User: A histidine sits beside a cluster of leucines on one helix of this target, the glycosyl transferase family 28 C-terminal domain-containing protein from an Aquificota bacterium.

The target sequence is: MIFVTVGTEKFPFNRLIKAVDLAVGEGRIRDRVFIQMGNSSYVPQFVEYRDFLEFEEMMGMIRRADVVVSHAGIGSFLLCLHLGKVPILFPRRAHLGEHLDDHQMDFVKGVEKLGRALVAYDEKELLQEIERYPRLVTRLKIRVPSQVEKLAVYLEALIGAAGR

The starting design, an 88-residue minibinder, is: MTDKEFYQKALIMLLMIDVYIQEFPPLVEENAPLISDSLQLVLDVKRSGKVTEEHKKRLEELHSQVHDMLMEAIKNVDEVQALKKAMQ

How do they fit together?

Reply: The structures and outcomes here are all computed, and none is measured. Binder helix 1 runs past that histidine, H82, and the target's L78 and L155. Helix 2 lies against the target's L151, and helix 3 against its F107.

User: Suppose someone swaps L15R/F24M into the binder. Is that an upgrade?

Reply: No, a large predicted downgrade. Binder L15 originally rests on target L78 and H82, and F24 on target L114. The variant has no reliable modelled placement, so its contacts are unknown, though arginine plausibly suits that greasy spot poorly.

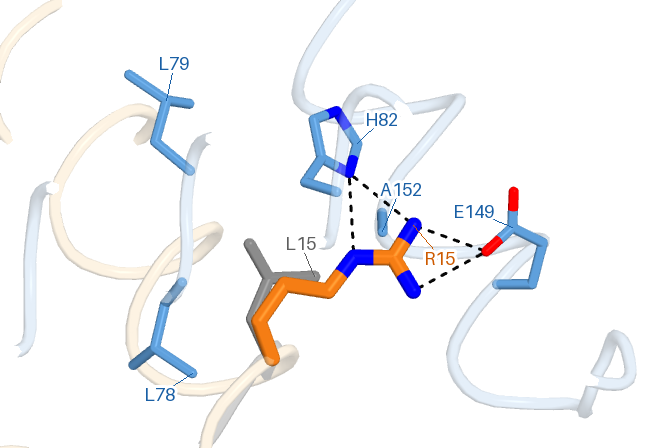
L15R near target L78, L79 and H82, with the old side chain gray, the new one orange and target residues blue. Each close-up shows one of several predicted models, with close polar atoms joined by dashes; the discussion ignores those that don't recur across predictions.

User: Is E23M/L39A predicted to be the better binder?

Reply: No, predicted worse. Methionine at binder 23 still touches target L114 and R116 but cannot keep glutamate's salt bridge to R116, a likely cost. Binder 39 only grazes the target either way.

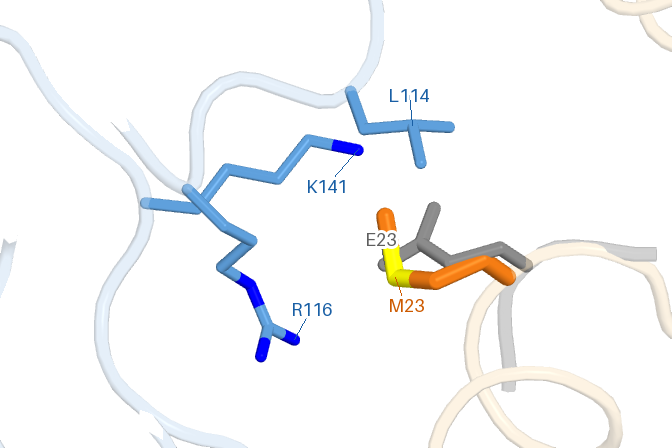
E23M with target L114 and R116.

User: In which direction does V45W/M71W push binding?

Reply: Downward, in the prediction. Binder W45 reaches target Y154, L155 and L158, where valine only brushed Y154, and W71 adds target H103 and D106 to F107. But binder M16 and V42 each lose a contact, so the bulky rings may disturb neighboring packing.

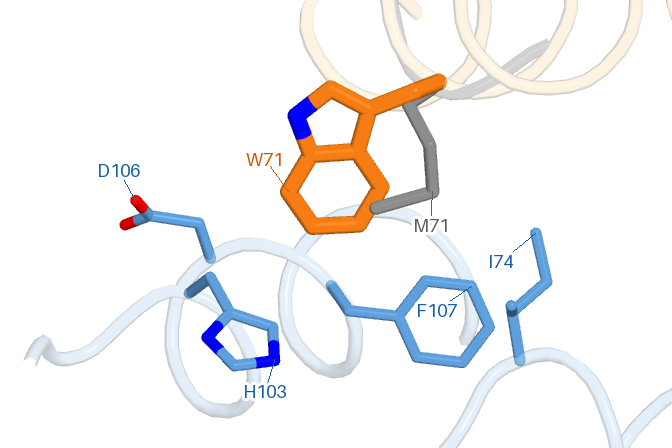
M71W with target H103, D106 and F107.

User: With V42M/L70Y, would binding suffer?

Reply: Yes, it is predicted to suffer badly. Binder 42 stays on target L151 and L155, and binder 70 on target I74. Binder I74 slips off target G110, but the contacts hardly explain so large a drop.

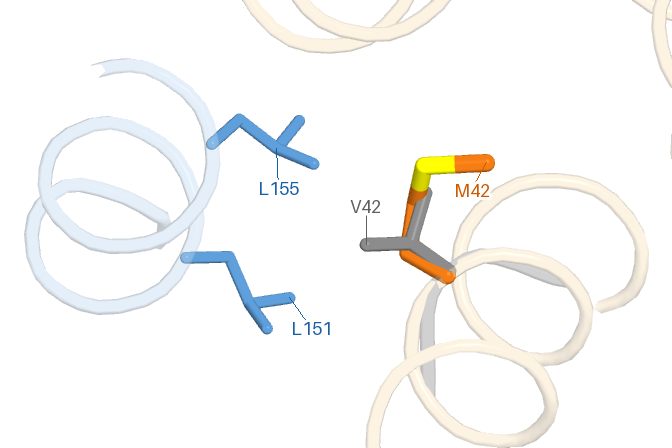
V42M with target L151 and L155.

User: Evaluate the effect of L15K/D18P on affinity.

Reply: Predicted affinity falls sharply. Binder K15 leaves target L78 and H82 for a salt bridge with E156, and the whole binder shifts, losing its K4 salt bridge to target E56. P18 still touches target V148, though proline may strain helix 1.

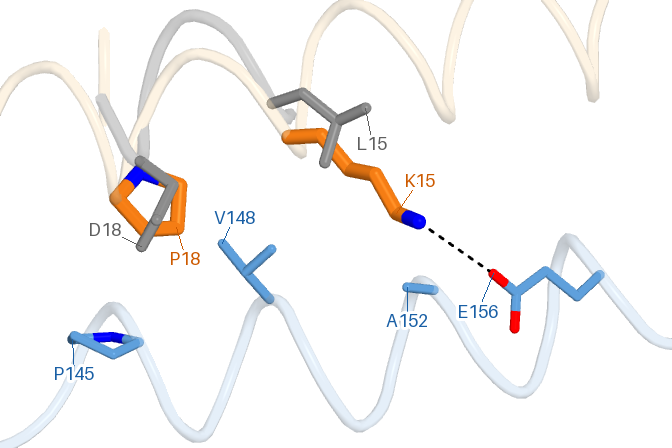
D18P and L15K near target V148 and E156, with the old binder laid onto the new pose.

User: Would you expect L11I/L43V to loosen the binder's hold?

Reply: No, the predicted hold is about the same. Binder I11 keeps target F55 and L155, trading A152 and I159 for E156, while V43 lets go of target L151. A similarly sized hydrophobe seems acceptable at 11, and the contact from 43 looks dispensable.

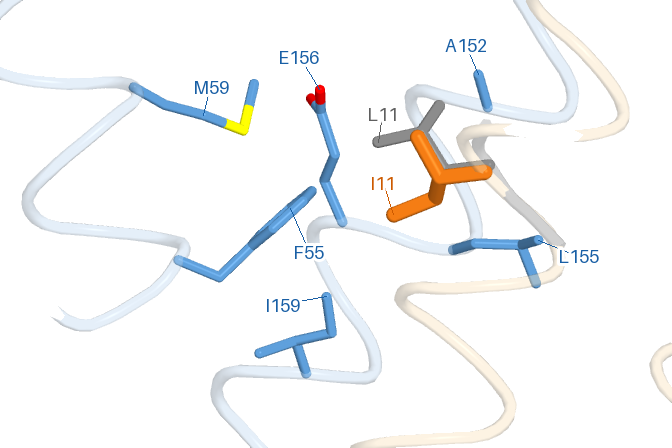
L11I with target F55, L155 and E156.

User: Would F24M/L43F be an upgrade?

Reply: No, a steep downgrade in the model. Binder M24 only skims target L114, where phenylalanine sat firmly, and F43 loses target L151. Since valine loses that contact harmlessly, the missing ring at 24 or the added bulk at 43 is more suspect.

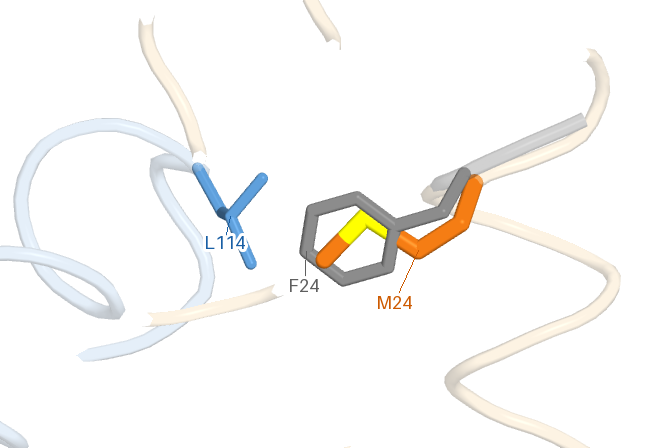
F24M with target L114.

User: Does L15N/D18I come out as the better binder?

Reply: No, it is predicted to be far worse. Binder N15 keeps target L78 and H82, even hydrogen-bonding to the histidine, and I18 adds target E149 to V148. However, binder A10, I12 and M16 lose contacts. A hydrogen bond may be poor compensation for leucine's nonpolar surface.

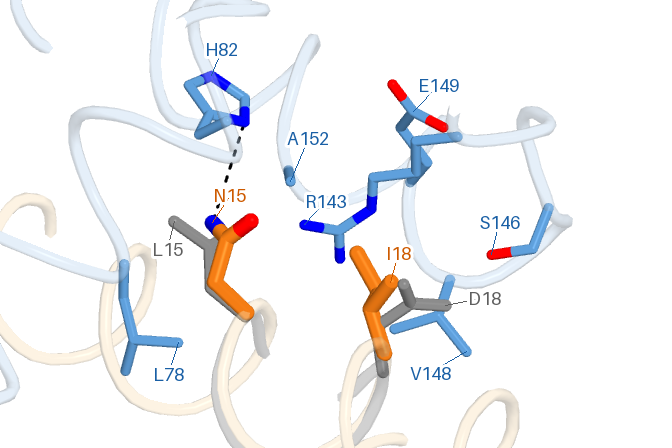
D18I and L15N with target L78, H82, V148 and E149.

User: Which way does D18E/K46R move binding?

Reply: The prediction moves down. Binder E18 keeps target V148 and hydrogen-bonds to S146, but its longer side chain brings negative charge near target E149, probably causing repulsion. Binder R46 lies on target Y154 as lysine did.

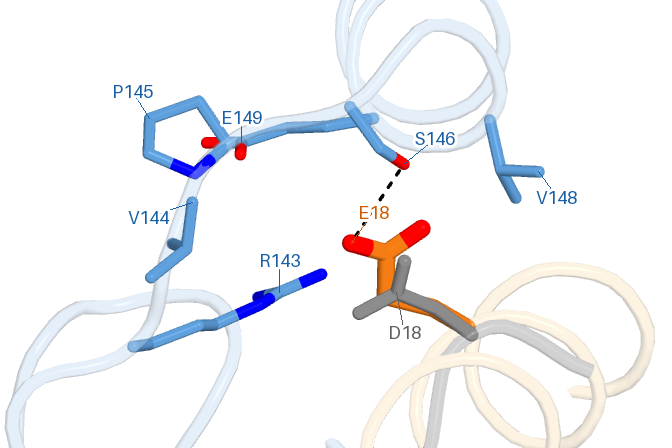
D18E with target S146, V148 and E149.

User: Would L11A/L39A hurt binding?

Reply: Yes, the computed loss is large. Binder A11 retains target L155 and I159 but no longer reaches F55 or A152, and nearby Y7, E-free position 8 and A10 also lose contacts. Alanine probably leaves a hollow that leucine or isoleucine fills. Binder 39 gives up only glancing contacts.

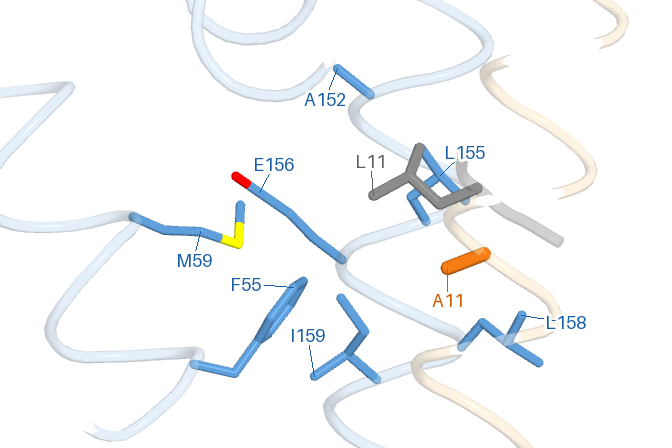
L11A with target F55, A152, L155 and I159.

User: What does V19I/F24Y do to affinity?

Reply: Predicted affinity decreases. Binder I19 adds target F77 to L78, but Y24 pulls mostly clear of target L114. Methionine weakens that same contact, suggesting phenylalanine fits best.

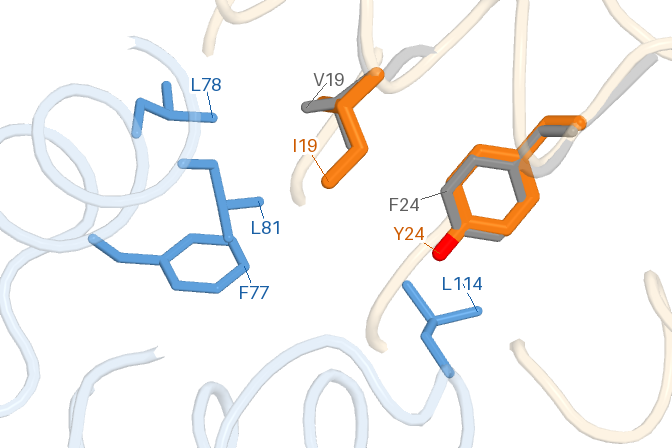
V19I and F24Y with target F77, L78 and L114.

User: Should L15I/I74T loosen the hold?

Reply: Yes, the modelled hold loosens greatly. Binder I15 keeps target L78 and H82. Binder I74 covered target F107, G110 and V111, whereas the smaller, polar threonine just brushes G110. That lost packing is a plausible cause, though branching at 15 may contribute.

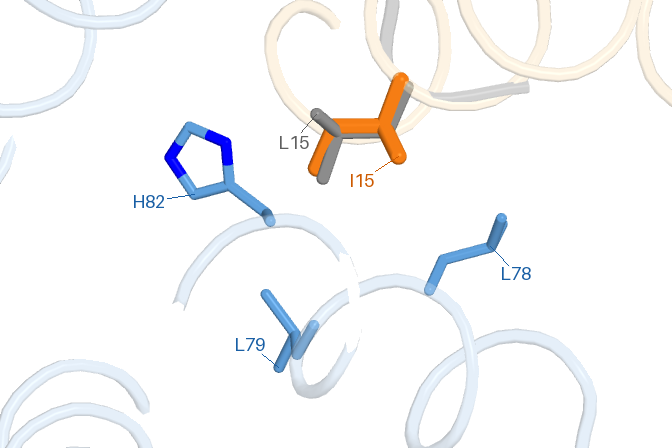
L15I with target L78, L79 and H82.

User: Suppose Q8E/V42F goes in. Is that an upgrade?

Reply: Yes, a predicted upgrade, making this the best design so far. Binder F42 sits on target L151 and L155, perhaps covering them more fully than valine. E8 keeps target F55 and I159 despite the like charge of nearby E56, and binder K4 gains a salt bridge to target E54. Neither replacement can be credited alone, and both carry forward.

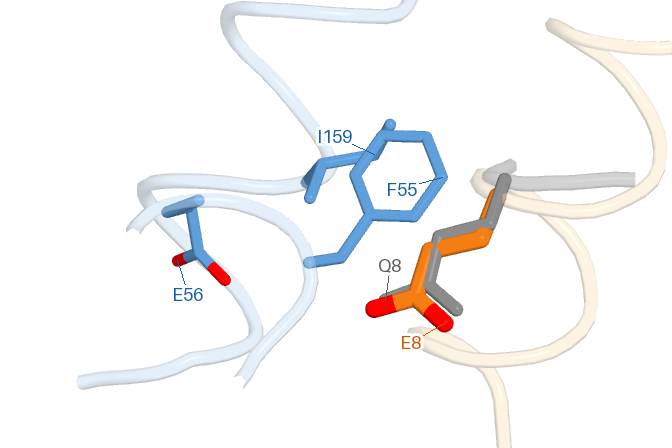
Q8E with target F55, E56 and I159.

User: Is adding L14G/D78N predicted to give a better binder?

Reply: No, predicted worse than the best design so far. Binder L14 spans target V148, L151, A152 and L155, while glycine scarcely reaches V148 and tends to destabilize helices. Binder N78 reduces the salt bridge with target K113 to a hydrogen bond. Either could matter.

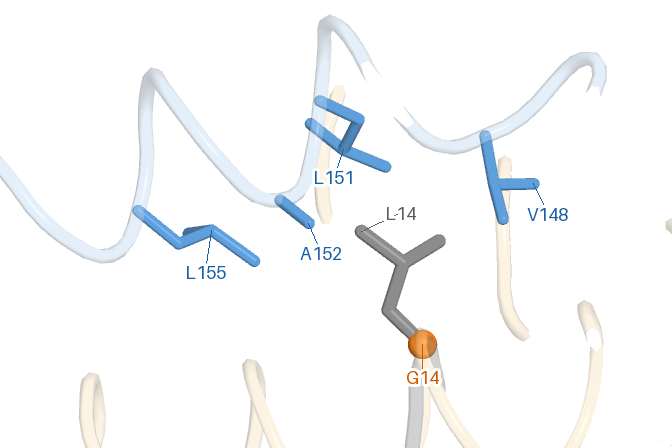
L14G with target V148, L151, A152 and L155.

User: Where does V19F/L39K push binding?

Reply: Upward, by prediction, so both replacements join the best design so far. Binder V19 touched only target L78, while phenylalanine also reaches F77, L81, L114 and R116. Filling that largely hydrophobic patch is the likelier explanation, since binder 39 has no stable target contact before or after, but the effects are not separated.

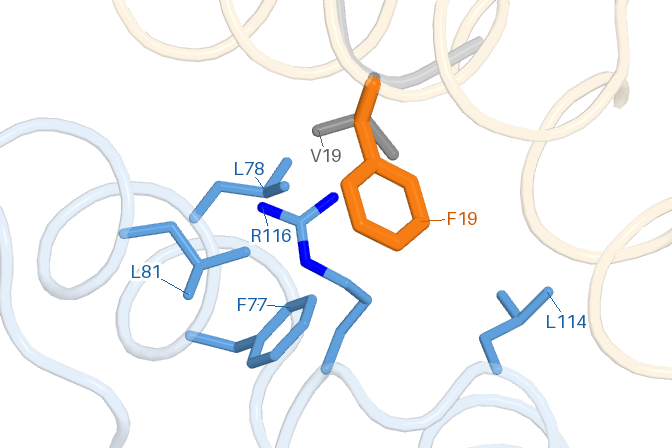
V19F with target F77, L78, L81, L114 and R116.

User: With M71F/I74L, would binding suffer?

Reply: No, it is expected to hold steady, so the best design so far stays. Binder F71 adds target I74 and H103 to F107, while binder L74 keeps target F107 and G110 but loses V111. The gains and losses may cancel.

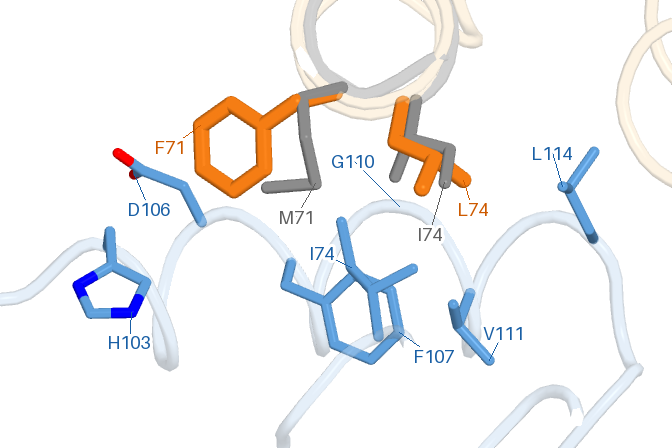
I74L and M71F with target I74, H103, F107, G110 and V111.

User: How does D18F/M71V affect affinity?

Reply: There is no discernible predicted effect, and neither replacement is kept. Binder D18 now hydrogen-bonds to target S146 and the Q147 backbone and touches V148, whereas phenylalanine merely grazes E149. Binder V71 loses target F107. The contacts do not explain why this costs so little.

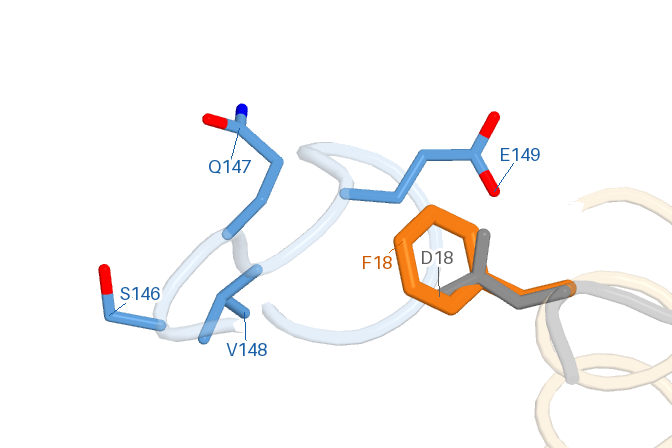
D18F with target S146, Q147, V148 and E149.

User: Would you expect L70R/D78K to loosen the hold?

Reply: Yes, it loosens severely in the prediction. Binder K78 loses the salt bridge to target K113, which likely repels it. R70 brings charge against hydrophobic target I74, and binder M71 and I74 both come off target F107.

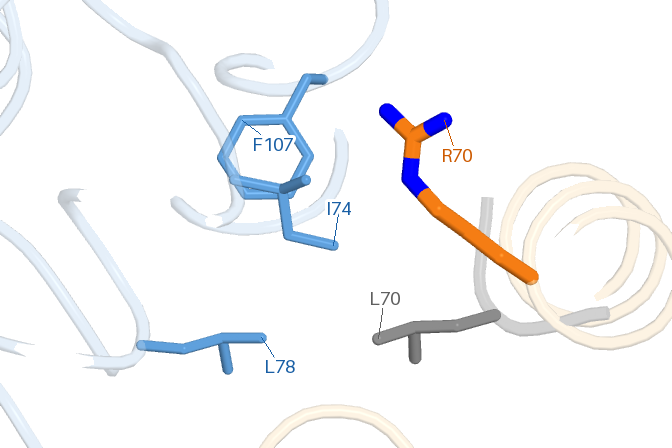
L70R with target I74, L78 and F107.

User: Which design is best overall?

Reply: The variant with Q8E/V19F/L39K/V42F, which is predicted to bind better than the start and has a confidently modelled interface.

Its sequence is: MTDKEFYEKALIMLLMIDFYIQEFPPLVEENAPLISDSKQLFLDVKRSGKVTEEHKKRLEELHSQVHDMLMEAIKNVDEVQALKKAMQ

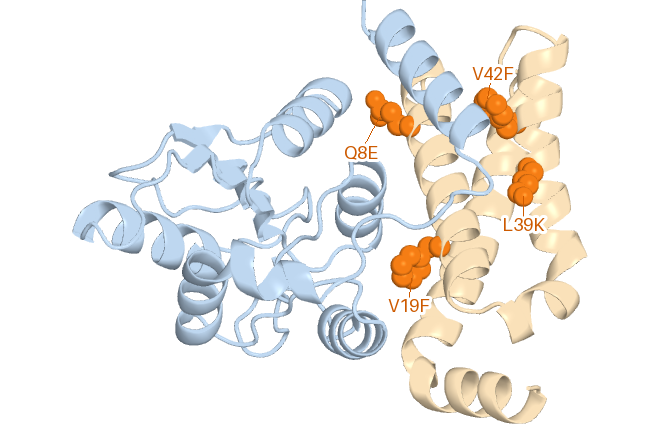
The final complex, with the target pale blue, the binder pale orange and side chains that differ from the start as orange spheres.

User: What does this target want from a binder?

Reply: The predictions favor broad hydrophobic coverage, though paired replacements make each preference an inference. On the binder, that means leucine or isoleucine at 11 against target F55 and L155, leucine at 14 against V148 and L151, and leucine at 15 against L78 and H82. They favor phenylalanine at binder 19, 24 and 42, facing target L78, L114 and L155 respectively, with leucine at binder 70 and isoleucine or leucine at 74.

At the edges, they favor complementary charges: binder K4 with target E54 and E56, binder E23 with target R116, and binder D78 with target K113. Binder 18 and 71 allow some variation.

The changes to avoid are shrinking binder 11, 14 or 74, putting polar or charged groups at 15 or 70, introducing proline into helix 1, placing tryptophans at 45 and 71 together, and pointing a positive charge at target K113.